Q: The target is an ABM domain-containing protein from Candidatus Nanohaloarchaea.

Target sequence: MTDVKLSYCEVKPGKAEKLRSWYRELQQRSDEVEESLKHEKMFTETAFIQEYRDDKFLFVYMESEDINEAEEAGNEEKFDIDEEHHEVLNNCLTGDWSTLEAIGHMTSPER

Starting minibinder sequence: SKEELNGKLERKKERMIKNGTPPDVAAEFVDLKRRIEETAEEKPDLEGVLKLQSRLLALVDNNFDDPAYPKLLRANFKIVIKRVLEKQ

A: Every structure and change in binding discussed here is a computed prediction rather than a measurement.

Q: If the binder carried I79N, would it bind more strongly?

A: No, predicted binding weakens. In the starting design, our reference, I79 on helix 4 rests against target N75 and E76. With asparagine there, the binder has no reliable placement, perhaps because the polar side chain packs less well.

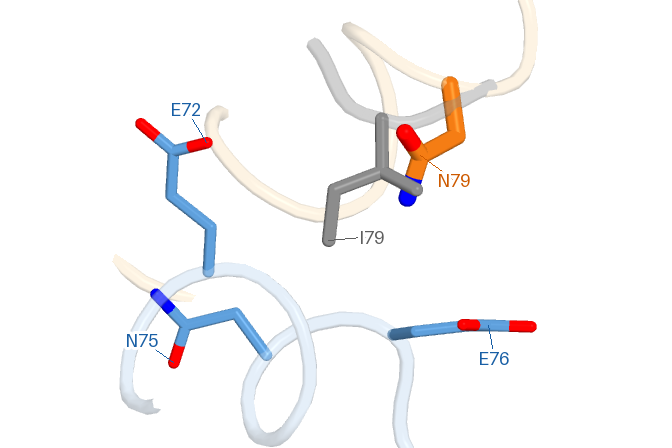
I79N beside target E72, N75 and E76, with the old side chain gray, the new one orange and target residues blue. Only one of the repeated predictions is pictured each time, with dashes for its possible hydrogen bonds; the description keeps to bonds found in a majority of the models.

Q: Does K8Y with K33Q leave affinity intact?

A: No, predicted affinity drops sharply. K8, on helix 1, hydrogen-bonds to the backbone of target E77, lies against K78, F79 and D80, and forms a salt bridge with E83. Binder K33, on helix 2, only grazes target E77. The mutant's position is uncertain. Losing K8 seems the likelier cause, though the swaps aren't separated.

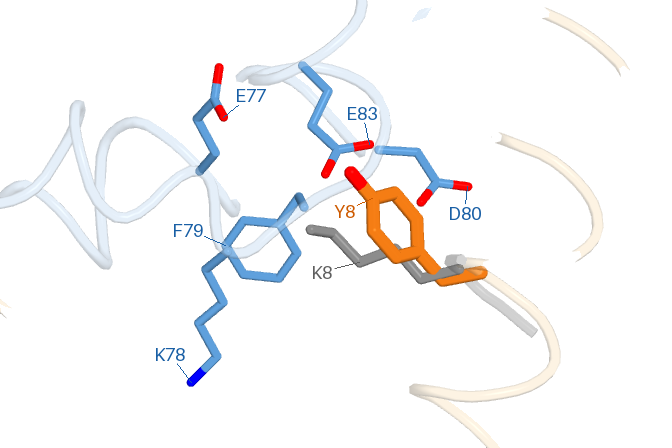
K8Y overlaid on the reference pose, near target E77, F79 and E83.

Q: Is the K12R mutant an upgrade or a downgrade?

A: A large predicted downgrade. Binder K12, on helix 1, pairs with target E87, and the mutant finds no convincing bound arrangement. Arginine keeps the positive charge, so the contacts don't explain the loss, though its broader tip may fit poorly.

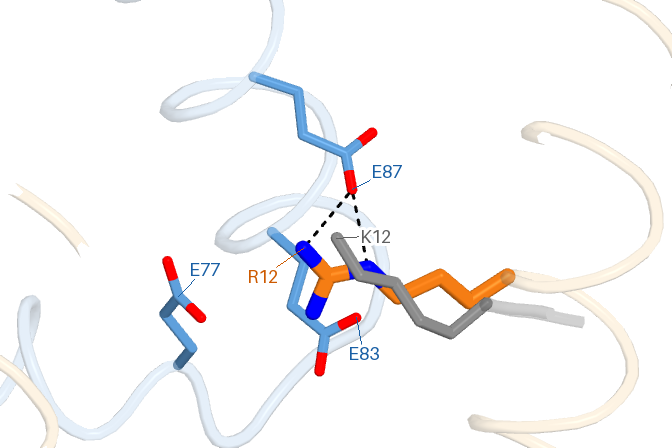
K12R with target E77, E83 and E87.

Q: Should K8E be avoided?

A: Yes, modelled binding falls steeply, and the docking becomes unclear. The swap replaces the lysine that pairs with target E83 with a negative side chain, which target D80 and E83 would probably repel.

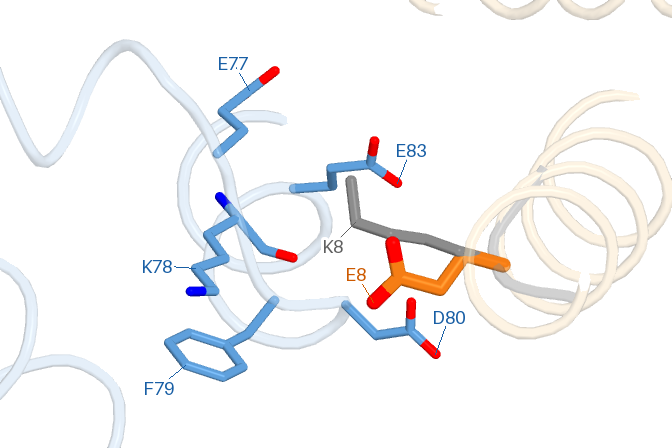
K8E superimposed on the reference pose, near target E77, D80 and E83.

Q: Hypothetically, would K8Y with I79K make binding worse or better?

A: Much worse, the prediction says. Binder K8 normally engages target E77 through D80 and E83, while I79 meets target N75 and E76. The mutant can't be placed with confidence. Tyrosine cannot keep the salt bridge, and lysine may pack less well than isoleucine, but each swap's share is unknown.

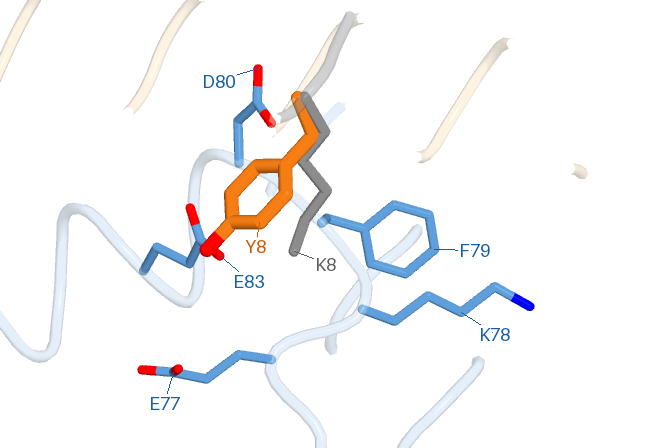
K8Y mapped onto the reference pose, beside target K78, F79, D80 and E83.

Q: If the binder carried R15M and D66N, would binding get stronger?

A: No, it is expected to weaken. R15, on helix 1, forms salt bridges with target E83 and E87 and leans on E84. The binder's loop residue D66 just brushes target N90. The new contacts are uncertain, but removing a positive charge from that acidic patch is a plausible cost.

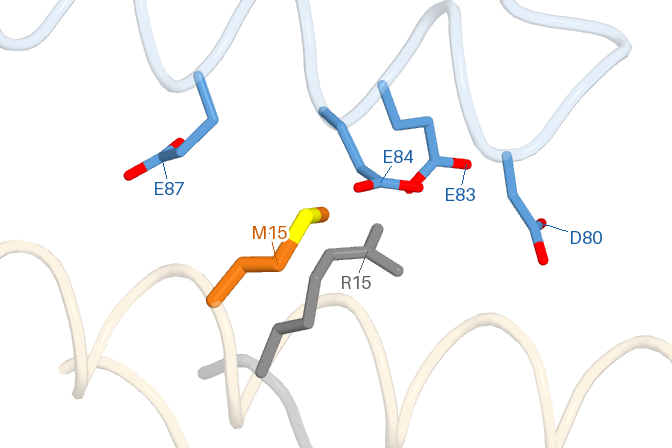
R15M facing target D80, E83, E84 and E87.

Q: Do A75S and N76Q together leave affinity unchanged?

A: No, predicted affinity increases greatly. Both sit on helix 4. Where alanine only rests against target N75, serine adds a hydrogen bond. Binder N76 bonds to the backbones of target N75 and E76, whereas the longer glutamine keeps the first bond and reaches E77.

Elsewhere, binder R15 gains packing against target E87, and L72 against target N75, while binder A68 leaves target N90 and I79 leaves target N75. Better-matched hydrogen bonding may explain the gain, though neither swap can take sole credit. This mutant becomes the reference.

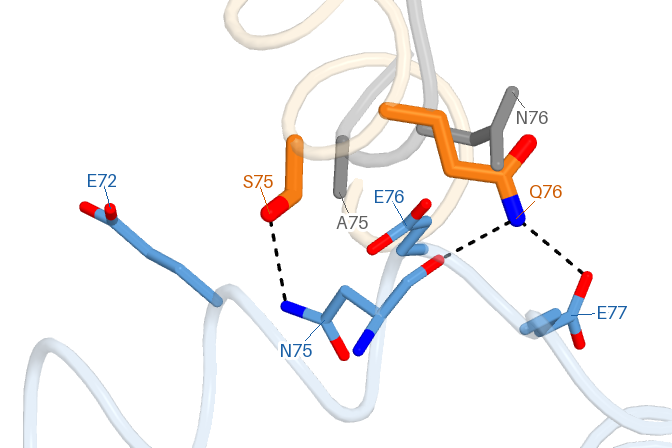
A75S and N76Q with target E72, N75, E76 and E77.

Q: Is Q76R with I79R an upgrade or a downgrade?

A: A severe downgrade in computed binding. Binder Q76 bonds to target N75 and E77, and I79 touches target E76. With two arginines, no dependable complex emerges. Positive charge might seem suited to those glutamates, but size and hydrogen-bond geometry may matter more here.

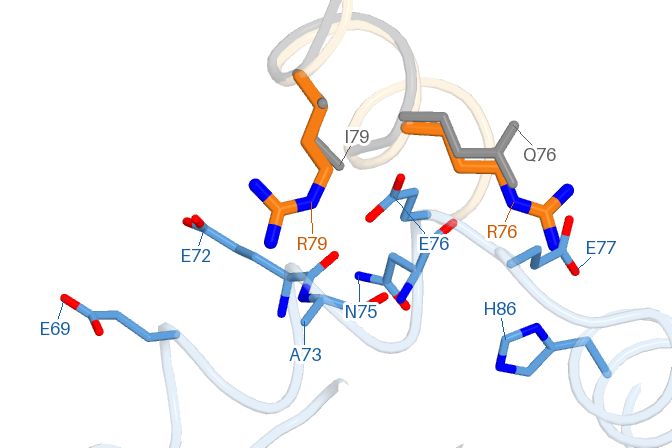
Q76R and I79R overlaid on the reference pose, near target E72, N75, E76 and E77.

Q: Should R15E combined with S75A be avoided?

A: Yes, predicted binding drops heavily, leaving the binder's position in doubt. Glutamate puts a negative charge where R15 pairs with target E83 and E87, and alanine lacks the hydroxyl that S75 offers target N75. Either could contribute.

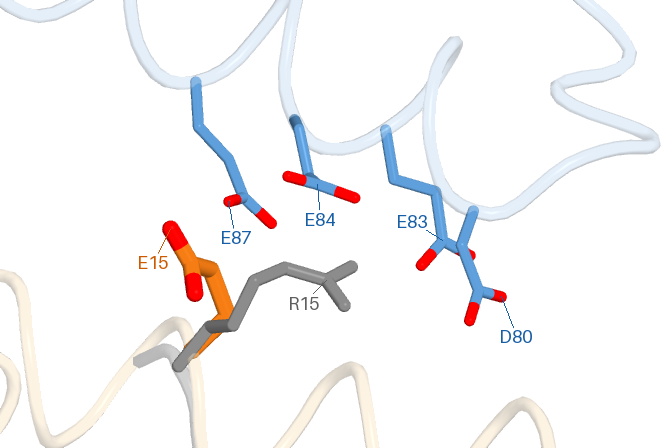
R15E superimposed on the reference pose, opposite target D80, E83, E84 and E87.

Q: Would D66L make this binder worse or better?

A: Neither, by prediction. In the current reference this loop aspartate lies against target N90, and leucine does the same, which suggests the contact doesn't need a charge. The swap isn't kept.

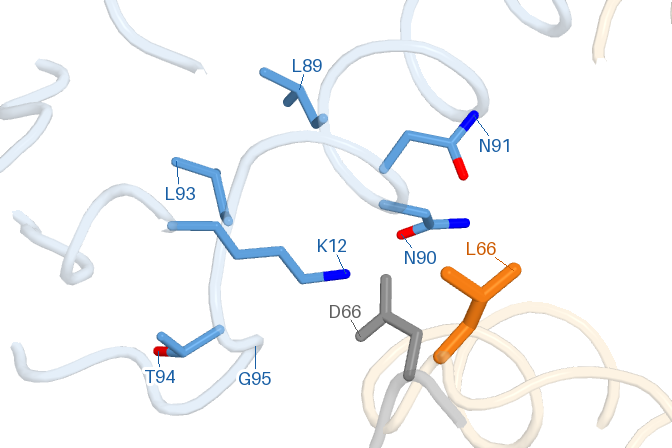
D66L near target L89, N90 and N91.

Q: If the binder carried R15E alone, would it bind more tightly?

A: No, modelled binding is far weaker, with no trustworthy placement even though S75 remains. This swap is therefore enough for a large loss, probably because the salt bridges to target E83 and E87 give way to repulsion.

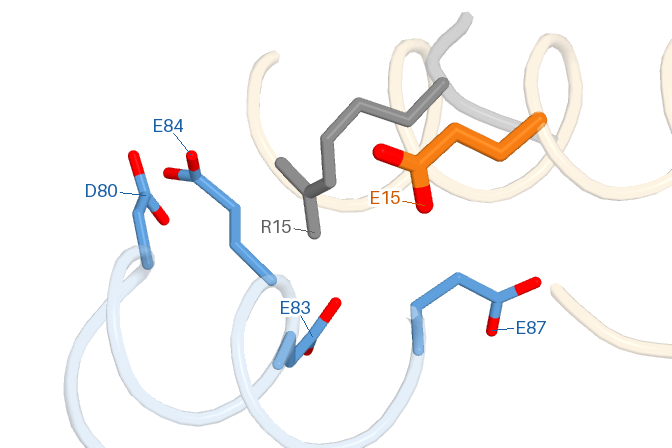
R15E with target D80, E83, E84 and E87.

Q: Does K8R with L72F preserve affinity?

A: No, computed affinity falls a long way. Binder K8 ties the backbone of target E77 to E83, while L72, on helix 4, nestles against target N75 and H86. The mutant's contacts are unresolved. Both swaps keep the general chemistry but add bulk, so one or both sites may be sensitive to shape.

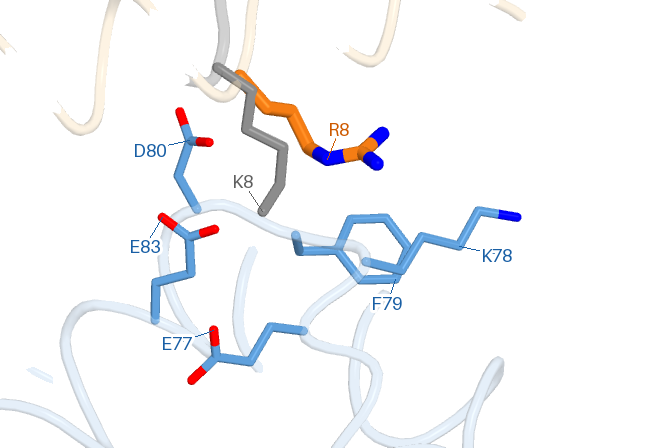
K8R among target E77, K78, F79, D80 and E83.

Q: For binding, is Y69M an upgrade or a downgrade?

A: A predicted upgrade, and it becomes the reference. Y69, on helix 4, hardly reaches target N90, and methionine makes no lasting contact with the target. Binder D66 also loses its packing against target N90. These contacts don't account for the improvement.

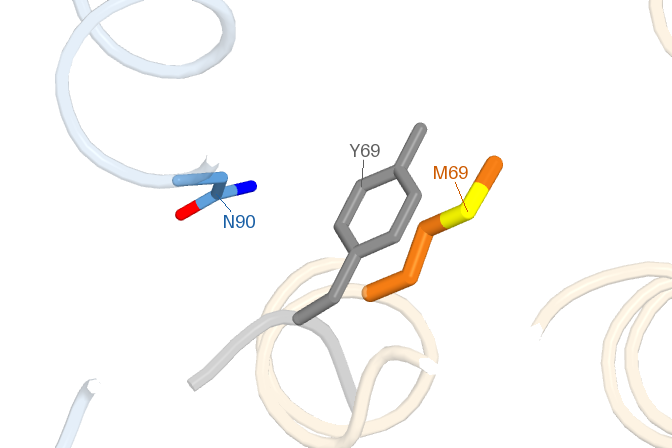
Y69M with target N90.

Q: Should D66L be avoided on this new reference?

A: Not necessarily, as it is predicted to be neutral. Aspartate now only skims target N90, and leucine skims target K12 and N90. Binder K8 gains packing against target E83, while Q76 loses it against target E76. The reference keeps D66.

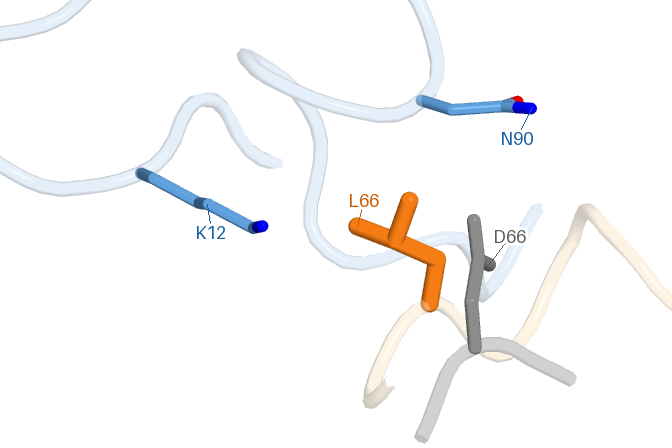
D66L beside target K12 and N90.

Q: Hypothetically, would K43T make binding worse or better?

A: Neither, as modelled binding stays about level. This binder loop position has no consistent contact with the target as either lysine or threonine, which probably explains the indifference. K43 stays.

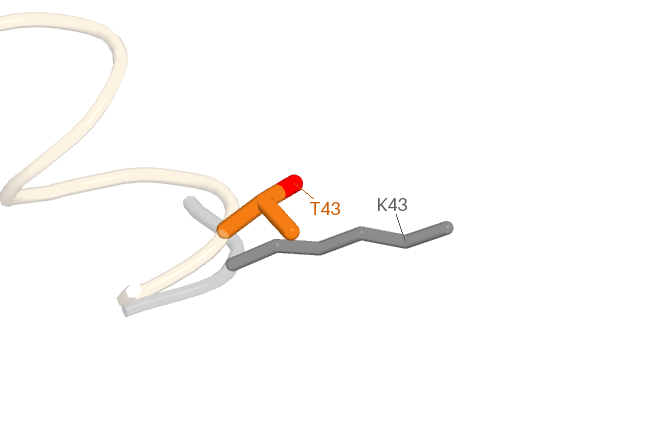
K43T, with no target residue near enough to draw.

Q: If the binder carried L72N and Q76Y, would binding strengthen?

A: No, it is predicted to weaken greatly. Binder L72 now sits against target N75, E77 and H86, whereas asparagine only brushes H86 and N90. Tyrosine keeps Q76's packing against target E76 but loses the hydrogen bonds to N75 and E77.

Binder S75 also loses its bond to target N75, and R15 its packing against target E87. A new salt bridge joins binder K33 to target E83, and binder A68 and I79 regain target N90 and N75 respectively. These apparently can't make up for the disrupted contacts on helix 4.

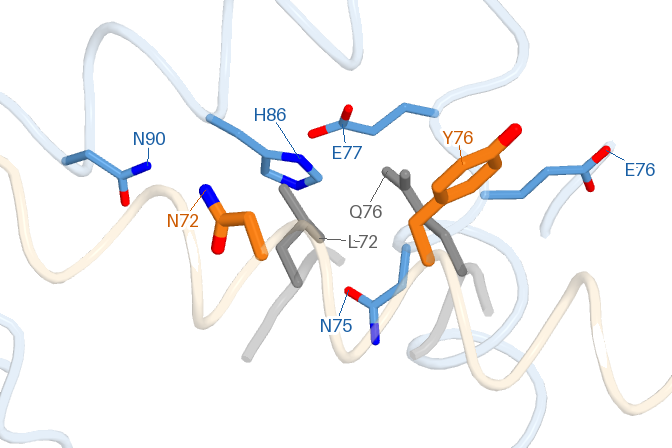
L72N and Q76Y with target N75, E76, E77, H86 and N90.

Q: Does R15I with Q76M leave affinity intact?

A: No, expected affinity plunges, and the mutant has no well-defined bound position. Isoleucine can't reproduce R15's salt bridges to target E83 and E87, and methionine lacks the amide that Q76 offers target N75 and E77. Losing those polar interactions is a likely cause, though the two effects can't be separated.

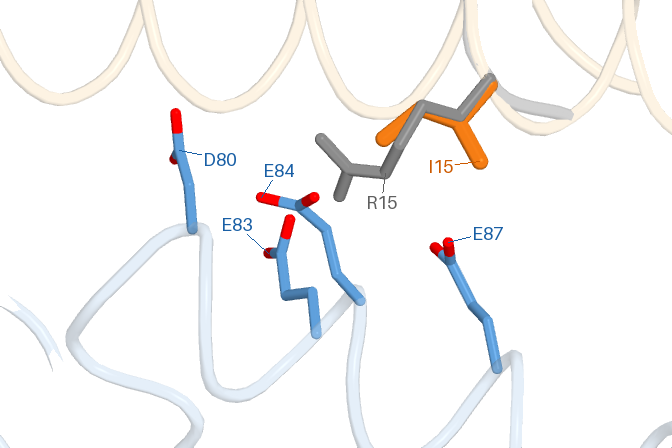
R15I mapped onto the reference pose, near target D80, E83, E84 and E87.

Q: Which design comes out best overall?

A: The one carrying Y69M, A75S and N76Q. It is predicted to bind far better than the start, with a confidently modelled interface.

Final sequence: SKEELNGKLERKKERMIKNGTPPDVAAEFVDLKRRIEETAEEKPDLEGVLKLQSRLLALVDNNFDDPAMPKLLRSQFKIVIKRVLEKQ

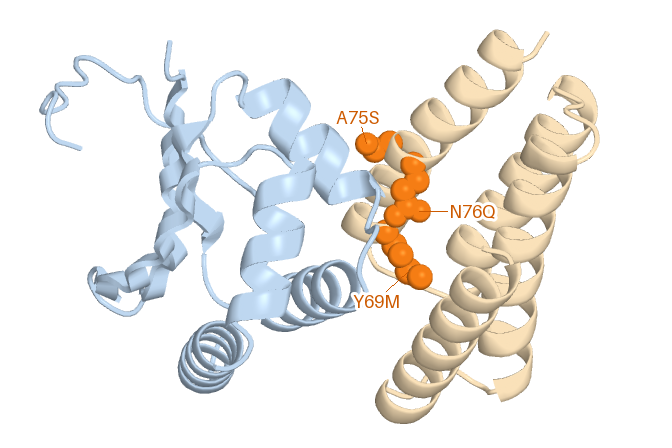
The whole final complex, with the target pale blue, the binder pale orange and side chains that differ from the start as orange spheres.

Q: What does this target want from a binder?

A: The predictions favor positive side chains on helix 1, facing the target's acidic patch. Binder K8 pairs with target E83 and bonds to the E77 backbone, R11 pairs with target D80, K12 with target E87, and R15 with target E83 and E87. R11's role rests on the modelled structure alone, since no mutant changes it.

On helix 4, they favor neutral hydrogen-bonding residues flanked by aliphatic ones. The small S75 and longer Q76, supported as a pair, engage target N75 and E77, while binder L72 packs against target N75, E77 and H86, and I79 against target E76. Methionine is preferred to tyrosine at binder position 69 for unclear reasons, and the loop swaps D66L and K43T make little difference.

The predictions argue against glutamate at binder positions 8 and 15, asparagine at 79, and even arginine at 12, so charge alone is not enough. With less certainty, because the swaps come in pairs, they also disfavor uncharged residues at 8 or 15, arginine at 8, positive residues at 79, and the replacements tried for L72 and Q76.